A tryptophan, the only one in its chain, sits on a helix of our target, a plasmid stabilization system protein from Chitinophagaceae. The binding site runs along that helix and across neighbouring loops and strands.

The target sequence: MPYKLVYFDEVKQDIKEAKEWYRLQLKGLEKRFAQDIKTTILRLKERPTVHAIRYKNVRIAHPDIFPYAIHFYIDESSQTIVITAITHNSRNPIFSQKRT

The starting design, a 63-residue minibinder: MNKEEILKYFLQKLLIIFKFFLEFLKGKPGHPPNRKKIIKDFIELLKELLKEMREEFEKAKKQ

The two are predicted to dock like this:
């Protein structure tokens, strides 16, 4: 059975902030960022367990191009992948870990 | 914009593209970047920039 995708509300803000920042640097770059994230989420949805648990019950997937990390966990009881954070690799991970 | 202003503007954008290209190639320790996709994306950005620059030069010729 395919997994459902659910996003923490903070993830919507994570994406909005990253897109806005990239657009201000170079128009069009925000669209490339969004596509890289989308491709990565589709890939992790197909094979979520290939990503090792990194803290608590949370796993991390990395996009191919942009230096970001997609934090998620699997709720097997509901067949749901919950995206908890999308963070830049150089930023402090403590805030994303506190979400869980 | 005159020709000089157009060239300066697009040179600045080219430098920004190179800055991000180098940052993306650097990656993160323990997680190497996908170099082929990064190079492909960089080439596409350069093509889009060149197209925009040609359009601006054509506008300047008509003025």
């Amino acid at each position: 059975m395919p997994y459902k995708l659910v996003y923490f509300d903070e993830v919507k803000q994570d994406i909005k902030e990253a897109k806005e920042w990239y657009r201000l640097q170079l128009k069009g770059l925000e669209k490339r960022f969004a596509q890289d994230i989308k491709t990565t989420i589709l890939r992790l949805k197909e094979r979520p367990t290939v990503h090792a648990i990194r803290y608590k019950n949370v796993r991390i997937a990395h996009p191919d191009i942009f230096p970001y990390a997609i934090h998620f966990y699997i709720d097997e009881s509901s067949q749901t992948i919950v995206i908890t954070a999308i963070t830049h690799n150089s930023r402090n991970p403590i805030f994303s870990q506190k979400r869980t | 914009m005159n020709k000089e202003e157009i060239l300066k503007y697009f040179l600045q954008k080219l430098l920004i593209i190179f800055k991000f290209f180098l940052e993306f190639l650097k990656g993160k320790p323990g997680h190497p970047p996908n170099r082929k996709k990064i190079i492909k994306d960089f080439i596409e950005l350069l093509k889009e920039l060149l197209k925009e620059m040609r359009e601006e030069f054509e506008k300047a010729k008509k003025q």

Every structure and every effect on binding described here is computed, not measured in a laboratory.

The binder presents two helices joined by a loop. On its first helix, F20 meets the target's W21, Y22, Q25 and L29, while F24 rests on the target's I65, F66 and P67. Its second helix offers D41, E44 and E48 to the target's R32. Each candidate applies mutations to the incumbent, the best binder so far.

Does K13Q/K28Y leave predicted affinity intact?

Result: Yes, it stays about level. On the first helix, Q13 nearly gives up the lysine's contact with target L26. In the loop, Y28 keeps target N89, adds H62 and P67, and hydrogen-bonds to H62. A loss may offset a gain, but the starting design stays.

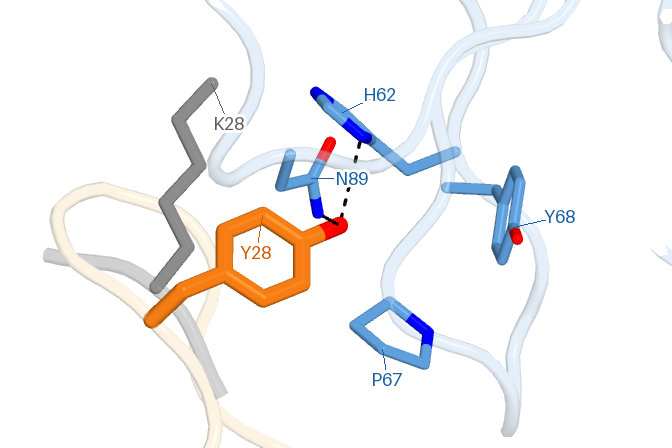
K28Y beside target H62, P67, Y68 and N89, with the old side chain gray, the new one orange and target residues blue. The close-ups each come from a single predicted structure, whose polar contacts are dashed; a bond that most other predictions lack is treated as absent in the text.

If we introduce E23S, should we expect the binder to improve?

Result: No, expect a decline. This first-helix glutamate only grazes target P67 and H88, and serine makes no lasting contact. Its reach may matter, or serine may simply support the helix less well.

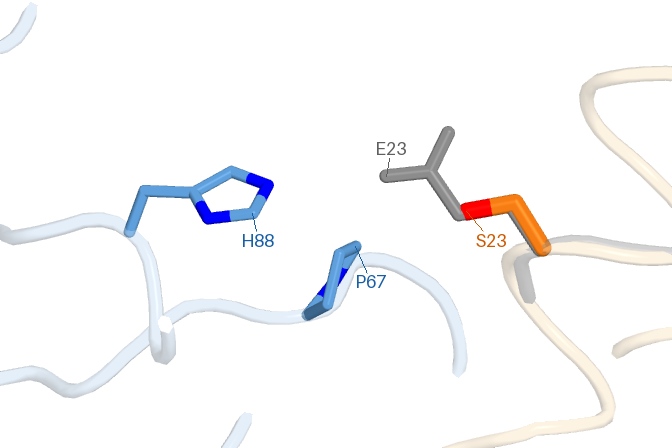
E23S with target P67 and H88.

Could F20W/K28Q cost the binder some grip?

Result: Yes, the modelled grip loosens sharply. W20 meets the same target residues as phenylalanine, while Q28 trades target N89 for P67. Binder F24 shifts from target P67 to L29, and binder L45 loses target R32. The bulkier ring may displace the binder, though either mutation could be responsible.

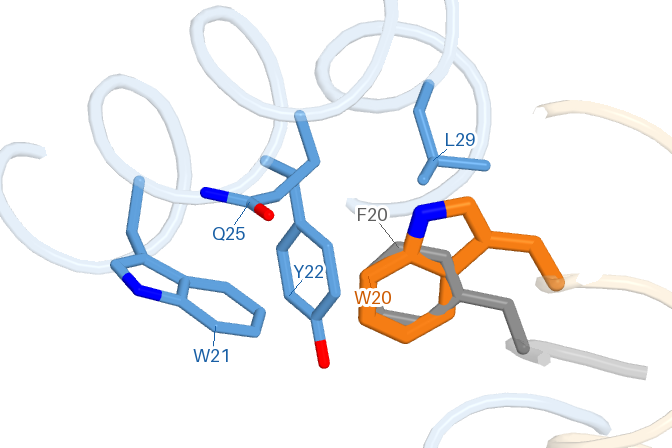
F20W with target W21, Y22, Q25 and L29.

Does the E23D/L45N candidate bind less or more avidly than the incumbent?

Result: Far less avidly, the prediction says, and no reliable pose emerges. Aspartate shortens the side chain near target H88, and asparagine replaces a second-helix leucine that lay against target R32. Both are poorer helix formers, which may contribute.

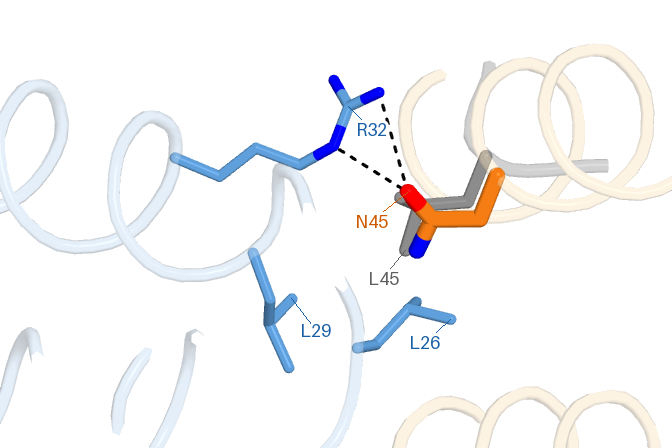
L45N with target L26, L29 and R32.

Does K28Y/I39T reduce affinity?

Result: No, predicted affinity rises, and this pair becomes the incumbent. Y28 lies against target N89, as lysine did, and position 39 on the second helix has no lasting target contact either way. The contacts do not explain the gain, and neither mutation can claim it alone.

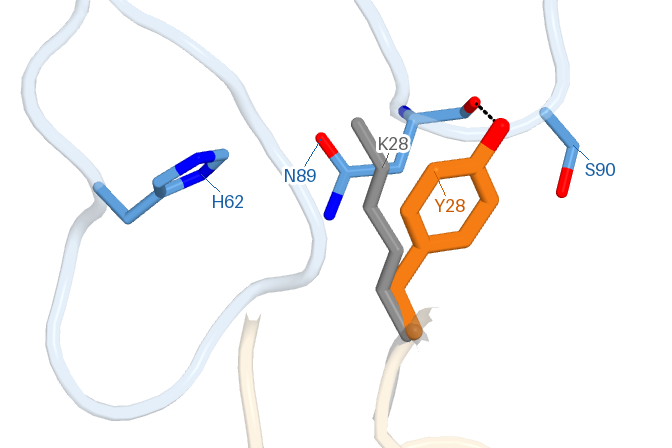
K28Y with target H62, N89 and S90.

Does E23S leave the new incumbent's affinity intact?

Result: No, computed affinity drops. Neither side chain holds a target contact here, although binder Y28 picks up target P67 and S90. With serine losing in both backgrounds, an effect on the binder's own helix is plausible.

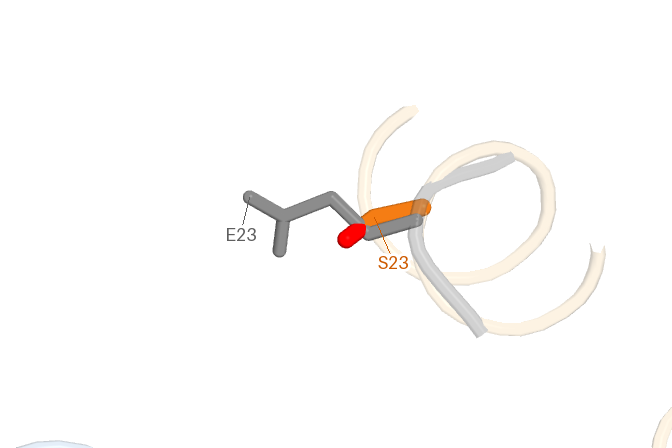
E23S, with no target residue near enough to draw.

Should we expect an improvement from I16T/F20N?

Result: No, expect a steep decline, with no trustworthy pose. Binder I16 only brushed target Q25 and L26, but F20 covered the patch around target W21. Losing that ring is the likelier cause, although both first-helix positions turn polar together.

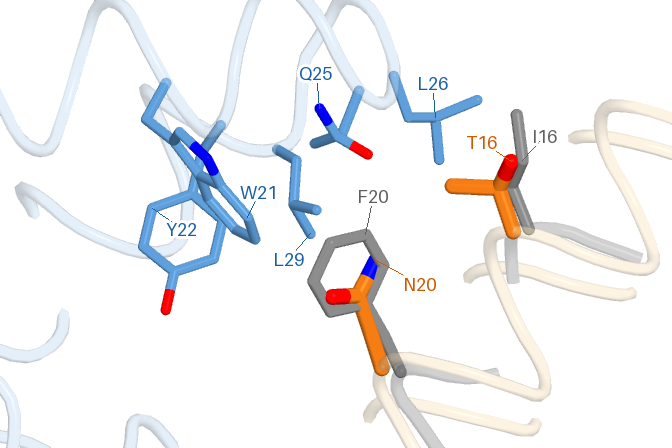
F20N and I16T with target W21, Y22, Q25, L26 and L29.

Could D41F weaken the binder's hold?

Result: No, the predicted hold tightens, and D41F joins the incumbent. Aspartate formed a salt bridge with target R32 and touched I65. Phenylalanine gives up the bridge, keeps both neighbours and adds target L29 and F66. This spot apparently favors covering hydrophobic surface, while binder E44 and E48 remain to pair with the arginine. Elsewhere, binder E23 gains a hydrogen bond to target H88, and binder Y28 reaches target P67 and Y68.

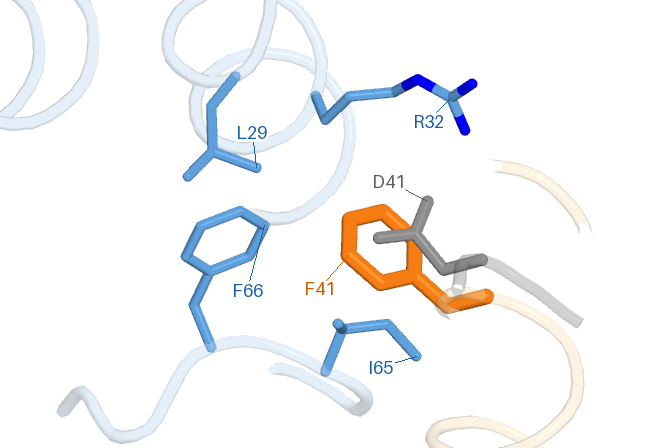
D41F with target L29, R32, I65 and F66.

Is P33Y predicted to bind less or more avidly?

Result: Less avidly. The loop proline had no lasting target contact, whereas tyrosine lies along target D64 through P67 and hydrogen-bonds to the backbone of P63 and F66. Proline's rigidity may be worth more than these additions.

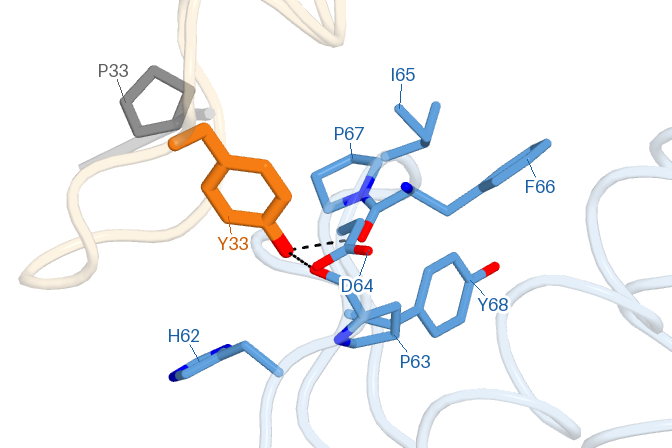
P33Y with the target stretch from H62 to Y68.

Does P33Y/N34H lower affinity?

Result: Yes, modelled affinity falls. Y33 hydrogen-bonds to target D64, and H34 bonds to the backbone of that residue, which asparagine only skimmed. However, binder E23 loses its bond to target H88, and binder Y28 exchanges target Y68 and A69 for backbone bonds to P63 and F66. Removing the proline may reshape the loop.

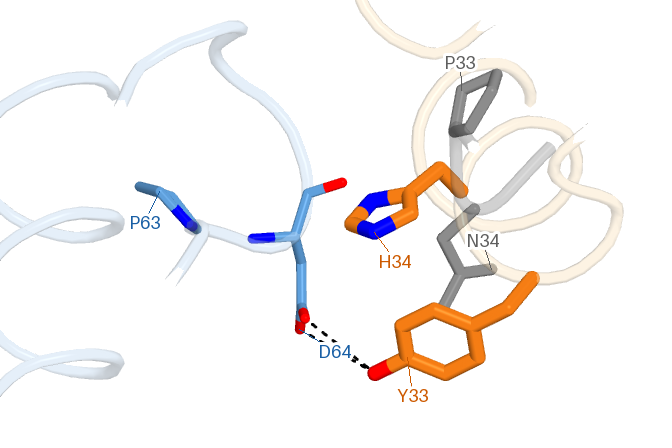
N34H and P33Y with target P63 and D64.

Does affinity survive F24K/I38L?

Result: No, it is predicted to plunge, and no dependable pose is found. Binder F24 covered target I65, F66 and P67, and I38 on the second helix also touched target I65. Putting a charge on that greasy patch probably hurts more than the conservative leucine swap.

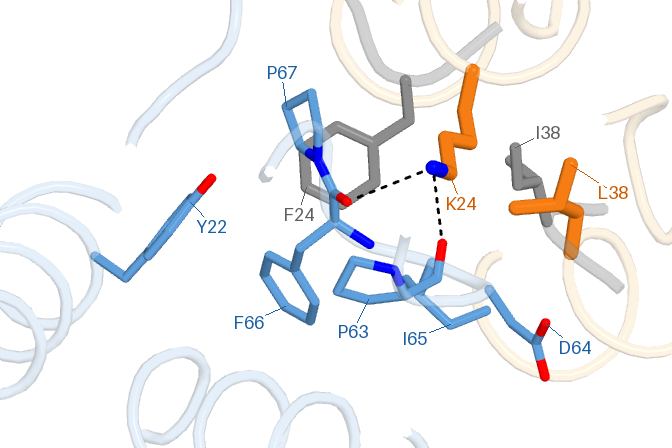
F24K and I38L with target Y22 and P63 through P67.

If we make F57L, should the binder improve?

Result: No, expect no meaningful change. Neither residue engages the target from this spot late in the second helix. The incumbent keeps F57.

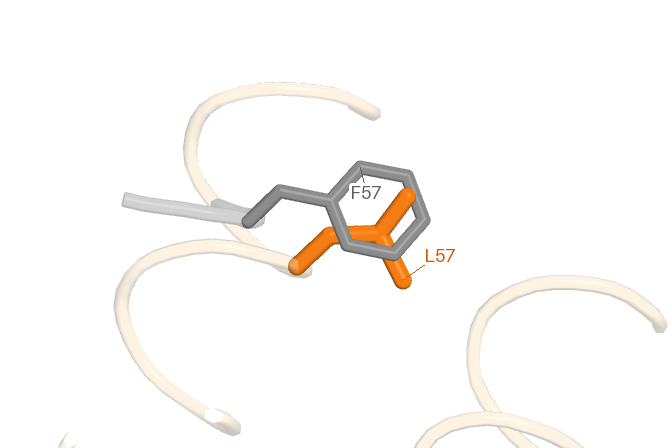
F57L, with no target residue within drawing range.

Could E48D loosen the grip?

Result: No, the computed grip stays much as before. The shorter aspartate loses the salt bridge to target R32, suggesting that this bridge is dispensable while binder E44 remains. The incumbent is unchanged.

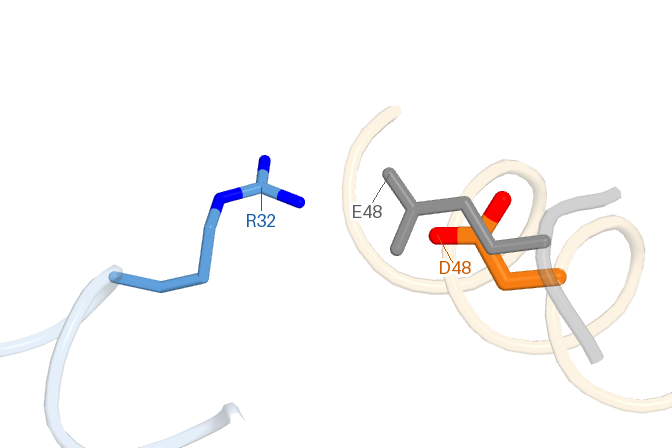
E48D with target R32.

Does G27H/Y28N bind less or more avidly?

Result: Less avidly, by prediction. H27 loses glycine's faint contact with target P67. Y28 spanned target H62, P67, Y68, A69 and N89, whereas asparagine hardly reaches N89, and binder P29 loses that partner too. Both the missing ring and the lost glycine flexibility could matter.

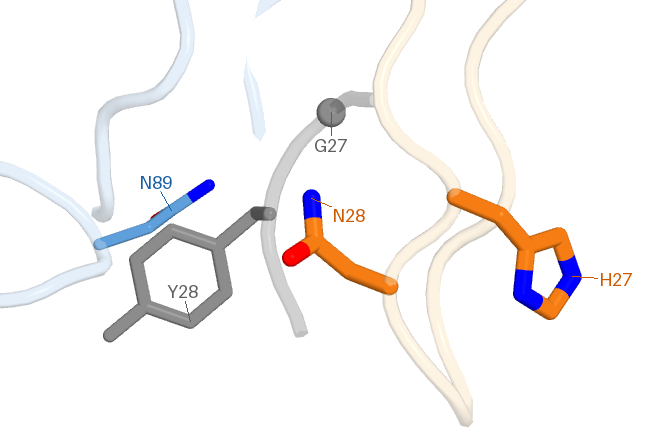
Y28N and G27H near target N89, with the old binder overlaid on the new pose.

Does P29I/E44H reduce affinity?

Result: Yes, predicted affinity falls a long way. Isoleucine loses the loop proline's contact with target N89, and binder Y28 leaves target Y68 and A69. H44 touches and hydrogen-bonds to target R32, but the salt bridge is gone. The loop change and the lost charge are both suspects.

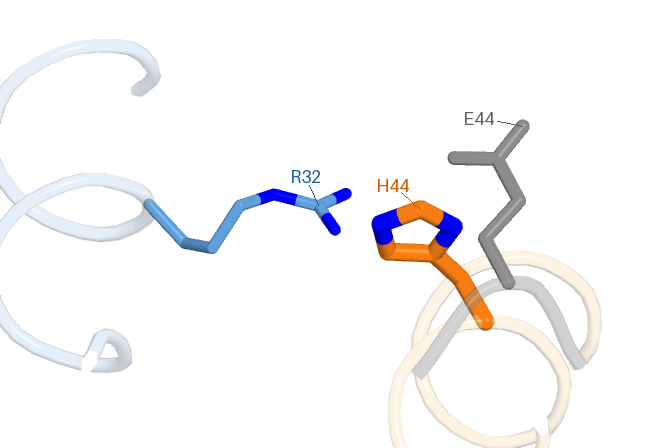
E44H with target R32.

Does F24M/P29N preserve affinity?

Result: No, modelled affinity drops. Methionine keeps target I65 and F66 but misses P67, and N29 lets go of target N89. Binder Y28 loses target P67, Y68 and A69. Both candidates lacking P29 disturb Y28, hinting that the proline positions its neighbour.

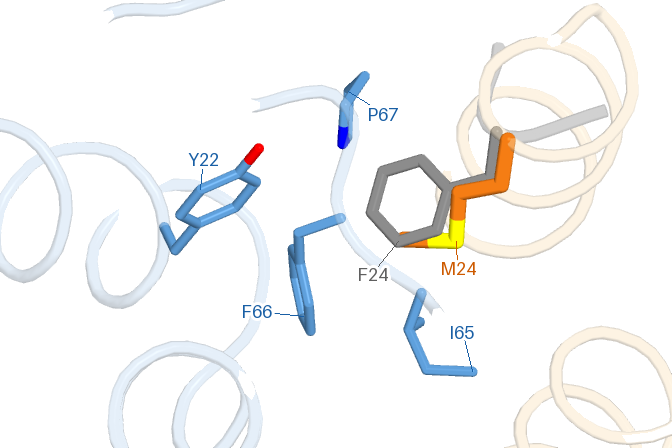
F24M with target Y22, I65, F66 and P67.

Should we expect L45M to help?

Result: No, expect much the same binding. In this incumbent, leucine only grazes target L29 and R32. Methionine settles against L29 without evident benefit and is not kept.

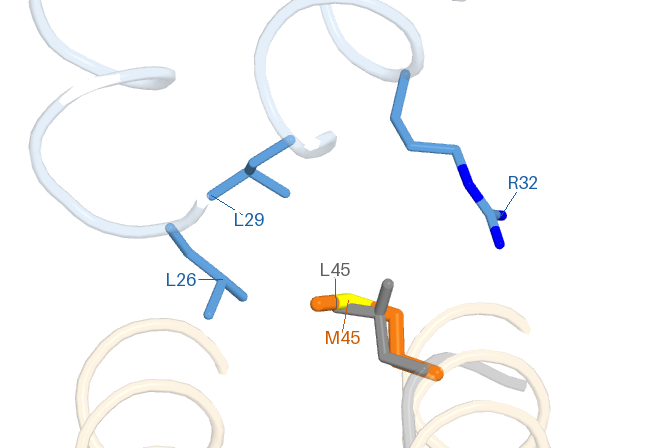
L45M with target L26, L29 and R32.

Could L45V cost some grip?

Result: No, the predicted grip holds about steady. Valine leans on target R32 instead, so this position seems to accept several hydrophobic shapes. L45 stays.

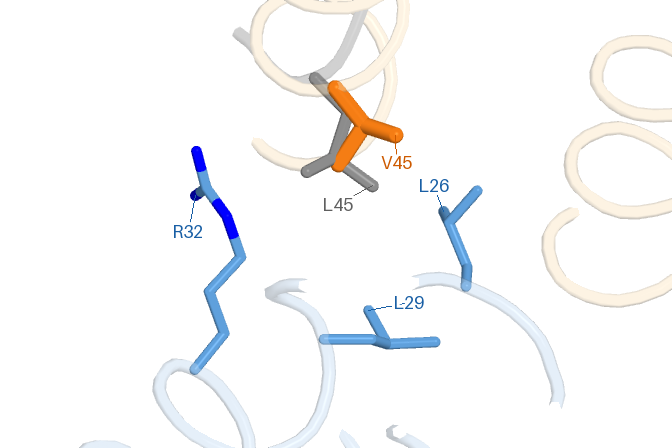
L45V with target L26, L29 and R32.

Is G27S expected to bind less or more avidly?

Result: Less avidly. Serine presses closer to target P67 than glycine did, and hydrogen-bonds to target S90 and, through its backbone, N89. But binder E23 loses its bond to target H88, and binder Y28 loses target H62 and Y68. As with histidine here, the loop may need a shape that glycine adopts more easily.

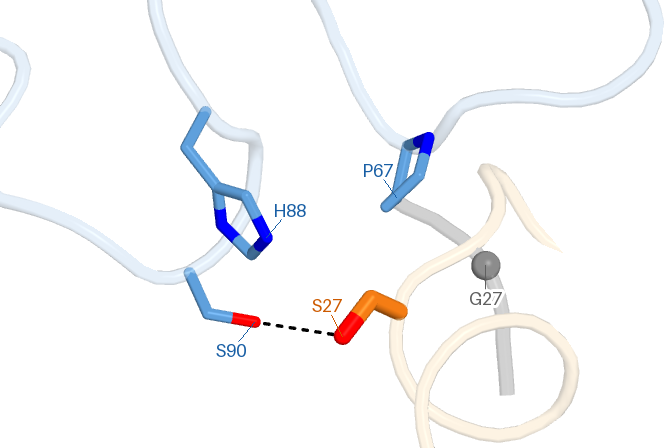
G27S with target P67, H88 and S90.

The best design overall is K28Y/I39T/D41F. It is predicted to bind far better than the start, with a confidently modelled interface.

Its sequence: MNKEEILKYFLQKLLIIFKFFLEFLKGYPGHPPNRKKITKFFIELLKELLKEMREEFEKAKKQ

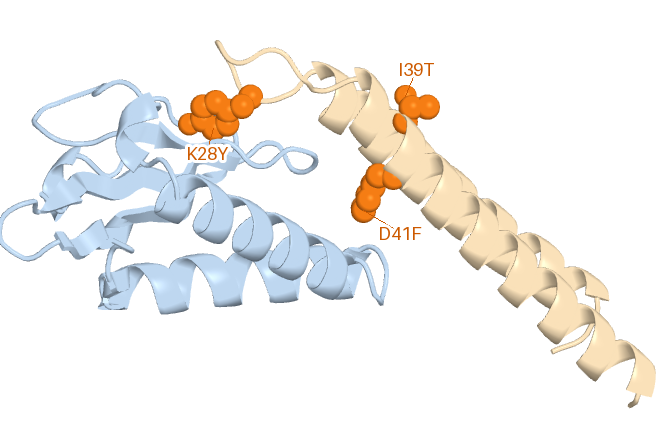
The final complex, with the target pale blue, the binder pale orange and side chains that differ from the start as orange spheres.

What does this target want? The predictions favor aromatic side chains at the heart of the binder's interface: F20 by target W21 and Y22, F24 on target I65 through P67, F41 bridging target L29, R32, I65 and F66, and Y28 across target H62, P67, Y68, A69 and N89. Only F41's benefit is shown by a lone mutation. Around these, they favor glutamate at binder 23 near target H88 and, less certainly, at binder 44 against target R32. Binder positions 45, 48 and 57 tolerate conservative swaps.

The predictions argue against polar or charged residues at binder 20 and 24, and perhaps extra bulk at 20. They also favor leaving the loop's G27, P29 and P33 alone, since every candidate replacing one fares worse, even when it adds hydrogen bonds.